# Minibinder variants against a LUD domain-containing protein

The target is a LUD domain-containing protein from unclassified Flavobacteriales.

Target sequence: MSFIDRLKIVAGITKNDSTNAYEANNLEVSKDDPVDVIFAKKLIQNNGIFFYCDKKENLIKTMQALNKKLKINTIYCTEQRLQNLLEKSDIEYNSENYTSCDAIISSCEYLIAHHGKIMLSSKQLGSNAIKNLPKEHIVVAYTSQIVKNLNDAMSGINTRYIDNLPSTITTIASSREHNNNNILEGNIKNISVLLIEDFQDQKLI

Starting binder: NPIIVTLEIDVPMPSEEYAQEVIRRVQAIADDPSLSPEQKARRIFDVFKEALERGEAEEEALGKPIFTGEFRLRVRLN

Here is the predicted structure of the unmutated complex.
């Protein structure tokens, strides 16, 4: 059973035909919800946007729909595989200067279901501080990158980076009520997640 | 050349006292001249992972936040 089929069953997820984004009728998280359903509900609760691609041939169309919804002229993108996707989608990107860009596109380390957070590392950010990057942040991820909580994400980092621990690890979250002292203000982003179904031997990114 | 290890993550802590203990442990690792920059980064990462494990377990058991302050650590490694 695919990720989207689980969401339809548990959350009443429907595609908005005008935006191609997915919406849920029931955002209340149940203890019995699968981890991927929890992430989707939390992302939407936090005013994040979710797009889903179940087949490789639909990836360009989905990227173009996302770009149209967000009204983006130029995207900051440093990852070669994502640059290839943007080129095939006829979307302008800049690999060197984010100050002229309307958004950033990146992969992620993990999608964290608890609180609807996204873990990024220096593998996505390079030497850039997250607070200086565009507020509009597009994350391209596989459904297999969804983990239960921050601790599982940190364990995943240990497993993946035995010899080369990233120098920076941070999380971002979509806008929500925060009245603290602004320590995480730069980590609050307008998040759009493009979820790709995991395909054997078909790496889209 | 210094290596900066940055963790900008909300870390739930059982108490402010425990948070101060974490800071002291991280500082001791950063100041240890017998450790390479890679060893320092790995050990500091493990300290934070242990703190997250304890904090998330305690929050789950209580069903509510225990310490909601932001915890940000930036370590400059030589």
């Amino acid at each position: 059973m695919s990720f989207i089929d689980r969401l339809k069953i548990v959350a009443g997820i429907t595609k908005n035909d005008s935006t191609n984004a997915y919406e849920a009728n029931n955002l209340e998280v149940s203890k019995d919800d699968p981890v991927d359903v929890i992430f989707a509900k939390k992302l939407i609760q936090n005013n994040g946007i979710f797009f889903y691609c179940d087949k490789k041939e639909n990836l360009i169309k989905t990227m173009q729909a996302l770009n149209k919804k967000l009204k983006i002229n130029t995207i900051y993108c440093t990852e070669q595989r994502l640059q290839n996707l943007l080129e095939k989608s006829d979307i302008e990107y800049n690999s060197e200067n984010y100050t002229s860009c309307d958004a950033i596109i990146s992969s992620c380390e993990y999608l964290i279901a608890h609180h609807g957070k996204i873990m990024l590392s220096s593998k996505q950010l390079g030497s850039n501080a997250i607070k200086n990057l565009p507020k509009e942040h597009i994350v391209v991820a596989y459904t297999s990158q969804i983990v239960k909580n921050l601790n599982d994400a940190m364990s995943g980092i240990n497993t993946r980076y035995i010899d080369n621990l990233p120098s920076t690890i941070t999380t971002i979250a979509s806008s929500r009520e925060h009245n603290n002292n602004n320590i995480l203000e730069g980590n609050i982003k307008n998040i759009s997640v493009l979820l790709i179904e995991d395909f054997q031997d078909q790496k889209l990114i | 050349n210094p290596i900066i290890v940055t963790l900008e993550i909300d870390v739930p802590m059982p108490s402010e006292e425990y948070a101060q203990e974490v800071i002291r442990r991280v500082q001791a690792i950063a100041d240890d001249p017998s450790l390479s920059p890679e060893q320092k980064a790995r050990r500091i990462f493990d300290v934070f992972k242990e703190a997250l494990e304890r904090g998330e377990a305690e929050e789950e058991a209580l069903g509510k936040p225990i310490f909601t302050g932001e915890f940000r650590l930036r370590v400059r490694l030589n």

Structures and outcomes here are computed rather than measured, with each effect drawn from a comparison of predicted interfaces.

## The strands and the second helix

The first step is I4H/E70I. Binder I4, on strand 1, grazes target S167, while E70, on strand 2, rests on target L184. Computed binding is essentially unchanged, and the starting design stays. H4 has no lasting contact; I70 reaches target I183 as well as L184, to no evident benefit.

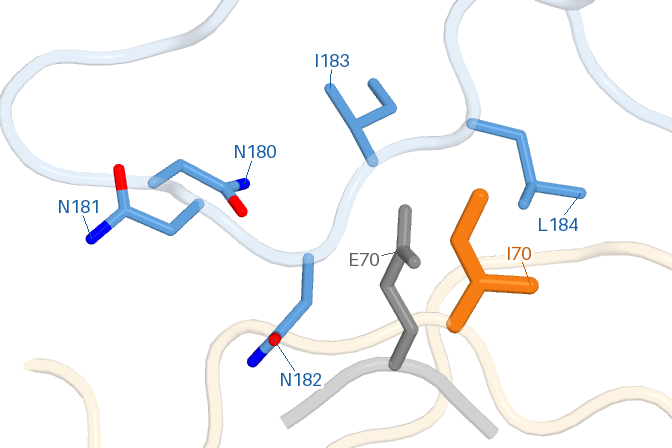
E70I near target I183 and L184, with the old side chain gray, the new one orange and target residues blue. Each close-up shows one of several predicted models, with close polar atoms joined by dashes; the discussion ignores those that don't recur across predictions.

Next comes E56T, on helix 2. The glutamate lies against target N149 and hydrogen-bonds to the backbone of target L150 and N151. The variant ranks far better and becomes the best design so far. Threonine touches N149 and N151 without those bonds. The binder shifts, and strand 1 changes register: E8 and D10 take over from T6 in backbone pairing with target S167 and I169. The shorter side chain may let the whole binder settle more comfortably.

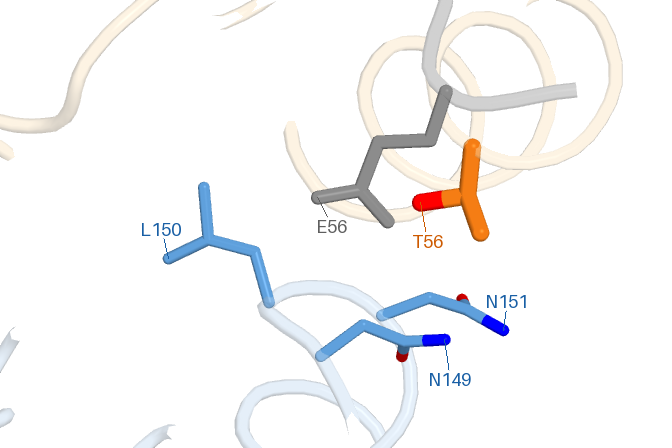
E56T beside target N149, L150 and N151.

P12H/E60Y replaces a strand 1 proline that touches target K117, L150 and T171, and a helix 2 glutamate salt-bridged to target K148. The calculation strongly disfavors the pair. The binder can no longer be placed reliably; losing either the compact ring or the charge pair could be responsible.

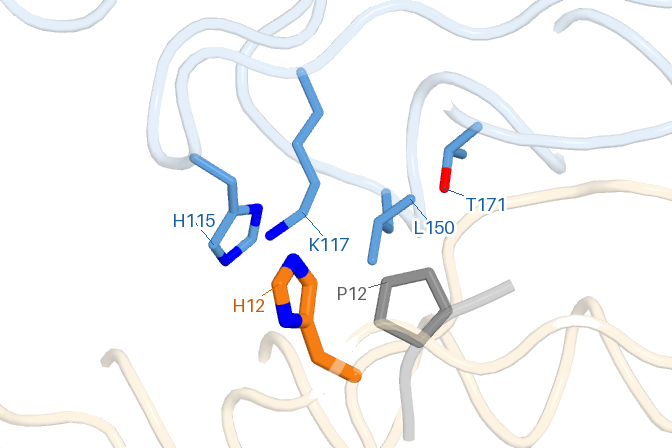
P12H laid onto the earlier pose, with target H115, K117, L150 and T171.

F45L alters a helix 2 residue nestled among target M154, I157, N158, L165 and I169. Computed binding drops sharply, and no dependable binding mode emerges. Leucine is still hydrophobic, but probably cannot cover this largely nonpolar patch as the broad ring does.

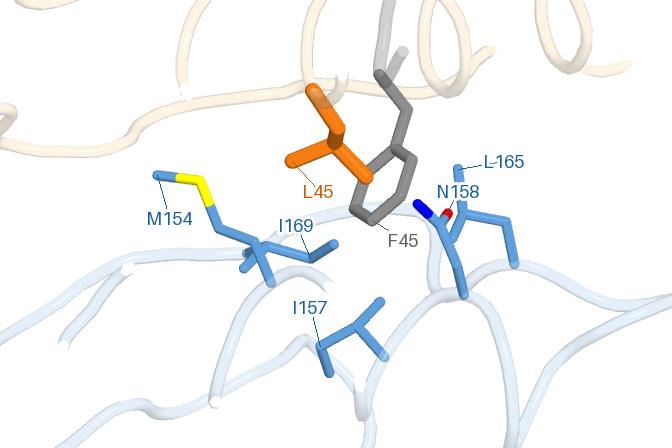
F45L among target M154, I157, N158, L165 and I169.

Further along the helix is L52I/E53A. L52 contacts target L150 and M154, and E53 leans on target N151. This step is strongly favored, and both mutations join E56T in the best design so far. I52 keeps both hydrophobic partners and adds N151, which A53 only brushes. Isoleucine may fit better, or trimming the glutamate may ease crowding; the two effects cannot be separated.

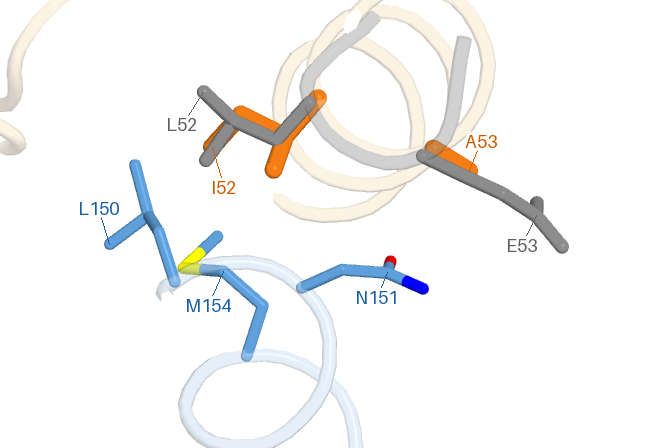
L52I/E53A against target L150, N151 and M154.

## Polar contacts and their neighbors

In D46N/E70H, the helix 2 aspartate hardly reaches target N158, and E70 now has no stable partner. The result ranks much worse. N46 gains a hydrogen bond to N158, H70 stays free, and the binder slides back to pairing through T6. An added hydrogen bond evidently does not guarantee a better interface.

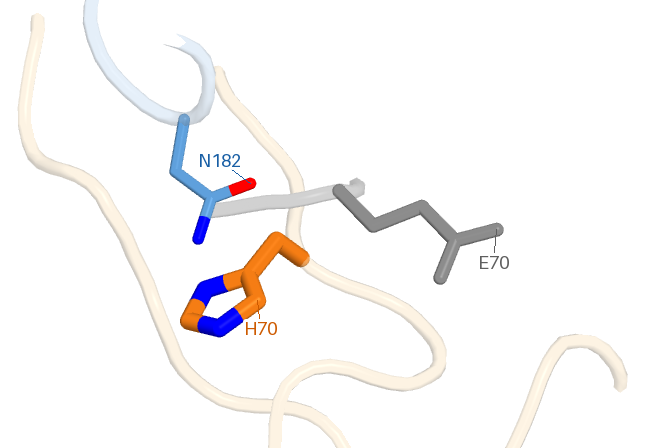
E70H near target N182, with the old binder laid onto the new pose.

E8R/P12Q changes strand 1, where E8 pairs with the backbone of target S167 and I169, and P12 sits on target L150 and T171. It is predicted to be very harmful. R8 preserves the pairing, but Q12 leaves the proline's site and binder D10 loses hydrogen bonds to target T170 and T171. Proline may hold this end of the strand in place, though the charge reversal could also matter.

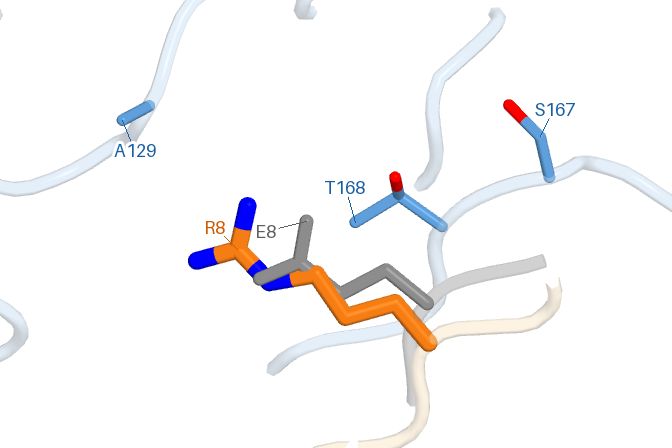
E8R with target A129, S167 and T168.

R42L/T56I acts on helix 2. R42 hydrogen-bonds to target N158 and the backbone of target Y161 and I162, while T56 touches target N151. Computed binding goes down steeply. L42 meets only target L165, and I56 contacts target N149 and N151. Leucine cannot supply arginine's hydrogen bonds, a plausible cause that this pair does not isolate.

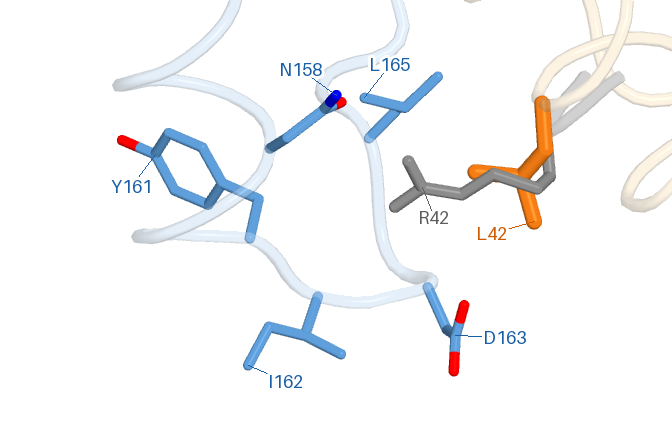
R42L near target N158, Y161, I162 and L165.

## Packing around target L150 and M154

P12V/I52Y changes two residues that share target L150; P12 also touches target T171, and I52 target N151 and M154. The variant ranks far below the best design so far. In a shifted pose, V12 has no persistent contact and Y52 loses M154. Tyrosine may be too bulky here, and the proline is missing too.

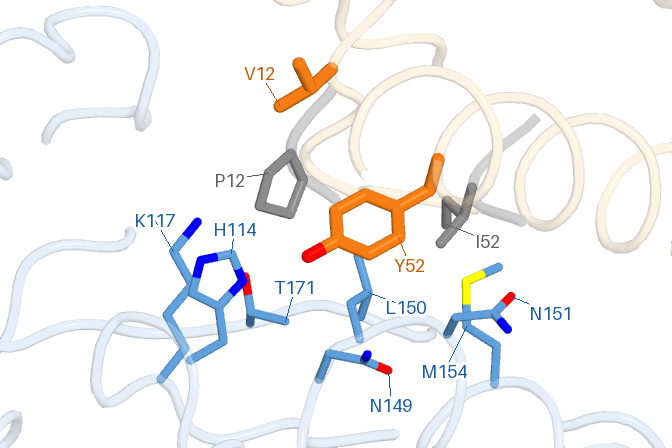
P12V/I52Y with target residues including L150, N151, M154 and T171.

I9E/F45I involves a strand residue that skims target I169 and the ring lying between target M154 and I169. The calculation heavily disfavors it and yields no trustworthy pose. This agrees with F45L in suggesting that a smaller aliphatic group cannot replace the ring, although a charge near I169 may carry its own cost.

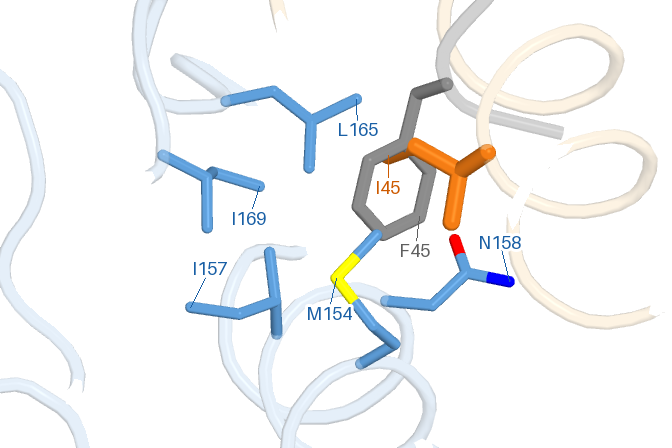
F45I among target M154, I157, N158, L165 and I169.

T56E/R72G restores the starting glutamate where T56 touches target N151, and removes a strand 2 arginine that hydrogen-bonds to target T171 and lies against target L184 and N187. It ranks much worse. E56 regains its bonds to the target backbone, G72 holds no contact, and pairing returns to T6. The earlier result for E56T suggests that glutamate accounts for at least part of the loss.

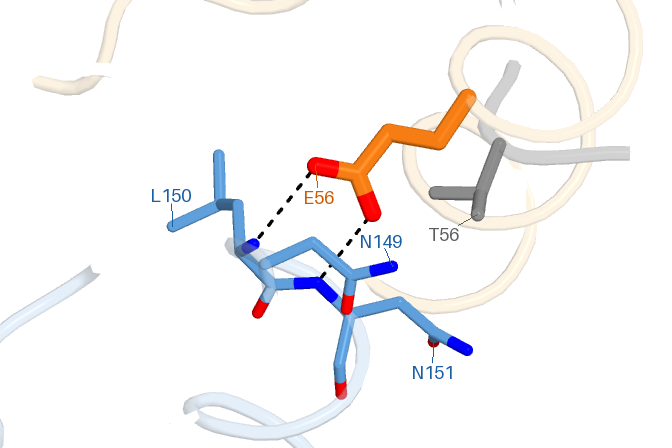
T56E beside target N149, L150 and N151.

With L7I/I52V, the residues replaced are L7, against target L165, and I52, against target L150, N151 and M154. Computed binding falls a long way. I7 only grazes target I169, V52 keeps the same partners, and the strand slips to T6 pairing. Valine may fill the site less snugly, but the change at position 7 could matter as much.

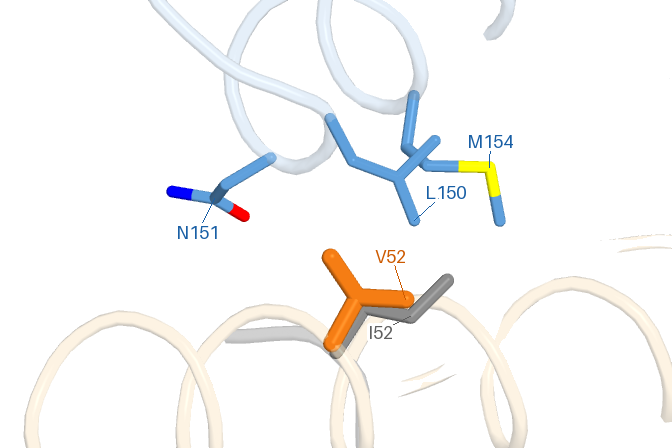
I52V against target L150, N151 and M154.

## The margins of the helix

A41E puts a charge where alanine lightly touches target L165. The mutation is predicted to be highly harmful. E41 touches L165 just as lightly, so the contacts do not explain the result. A larger, charged group may be poorly accommodated near this nonpolar residue.

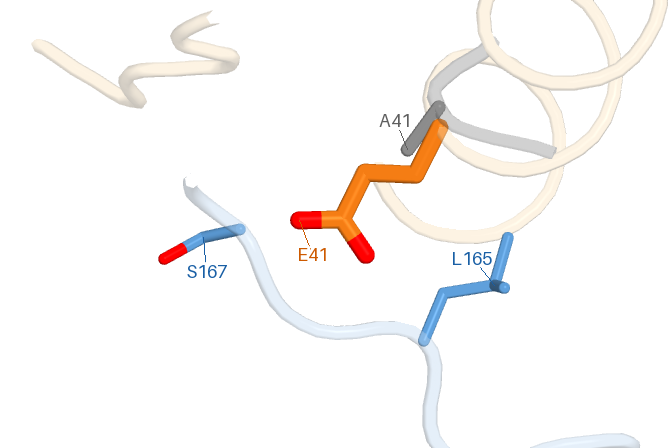
A41E near target L165 and S167.

E59I replaces a glutamate in marginal contact with target H115. The calculation disfavors it strongly, leaving the binder's placement uncertain. So slight a contact offers little explanation; isoleucine might suit the binder's own helix less well.

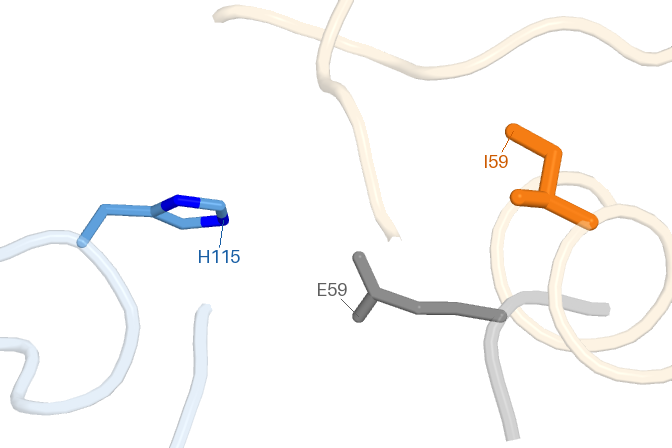
E59I beside target H115.

## The paired strand and its surroundings

E8H/P12I revisits E8, paired with target S167 and I169, and P12, resting on target L150 and T171. The design ranks far worse. As the pose moves, H8 bonds to target I169 and T170, I12 merely brushes target H115, and binder D10 loses its pairing. Every replacement of P12 accompanies a large loss, though none is tested alone.

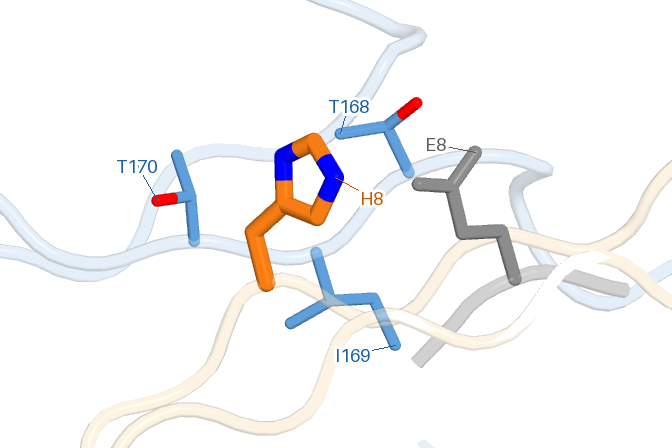
E8H with target T168, I169 and T170, the old binder laid onto the new pose.

In D10P/R72K, D10 pairs with the backbone of target I169 and T171, and R72 also hydrogen-bonds to T171. Computed binding is greatly reduced. P10 makes only glancing contacts, K72 retains just target L184, and pairing moves to T6. Proline lacks a backbone NH, which probably disrupts the pairing, while lysine does not reproduce arginine's bonds.

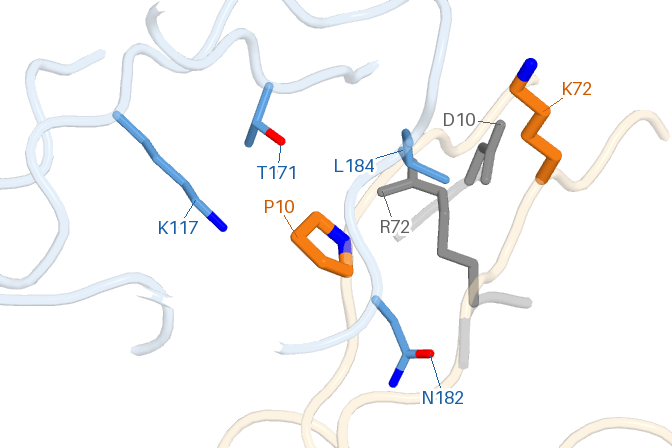
D10P/R72K with target K117, T171, N182 and L184, the old binder laid onto the new pose.

L7Y/I9L changes L7, which contacts target L165, and I9, which scarcely reaches target I169. The pair ranks better and is carried into the best design so far. Y7 lies against I169, while L9 lightly touches target L150, I169, T171 and L184. Pairing returns to T6, so that register is not in itself unfavorable. The aromatic ring may support it, but neither mutation can be credited alone.

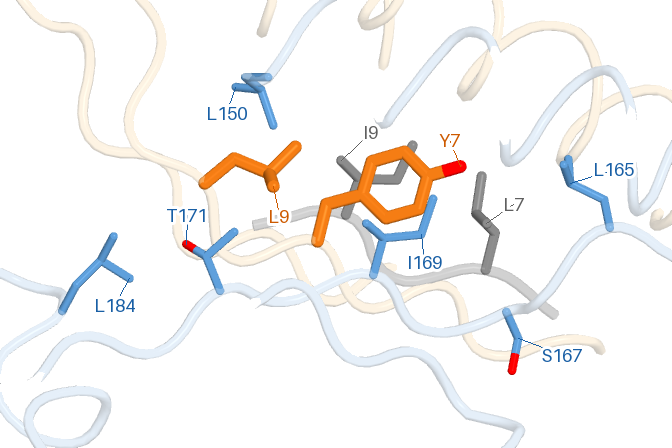
L7Y/I9L near target L150, L165, I169 and L184, the old binder laid onto the new pose.

E59K/F71Y alters two faint contacts: E59 with target H114, and F71, on strand 2, with target I183 and L184. This step is strongly disfavored. Neither new residue keeps a stable contact, but such small losses hardly explain the outcome. The charge reversal or an effect on the binder's fold may contribute.

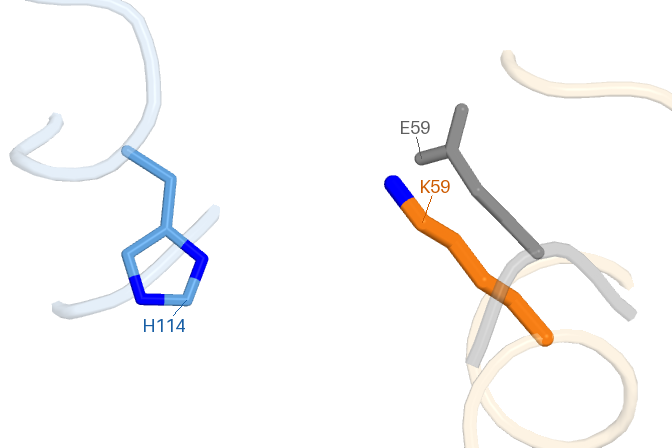
E59K near target H114.

## The interface as a whole

The best design overall carries L7Y/I9L/L52I/E53A/E56T. It ranks far better than the start, and its interface is predicted with confidence.

Final binder: NPIIVTYELDVPMPSEEYAQEVIRRVQAIADDPSLSPEQKARRIFDVFKEAIARGTAEEEALGKPIFTGEFRLRVRLN

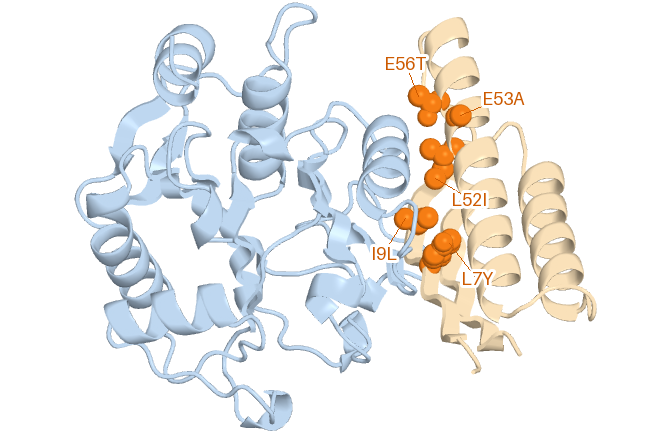
The final complex, with the target pale blue, the binder pale orange and side chains that differ from the start as orange spheres.

The predictions favor a binder that pairs a strand with the target's strand and lays a helix alongside. Binder T6 and E8 supply backbone bonds along target S167, I169 and T171, with aromatic Y7 against I169. On the helix, position 45 appears to need a large nonpolar ring. Position 52 does best with isoleucine, tested together with a small residue at 53, and position 56 prefers short threonine to glutamate. Around them, binder R42 hydrogen-bonds to target N158 and I162, while D10 and E60 form salt bridges with target K117 and K148.

The predictions argue most directly against shrinking binder F45, placing glutamate at 41 or 56, and putting isoleucine at 59. Less directly, the paired mutations favor keeping P12, R42 and R72, and avoiding tyrosine or valine at 52 and proline at 10.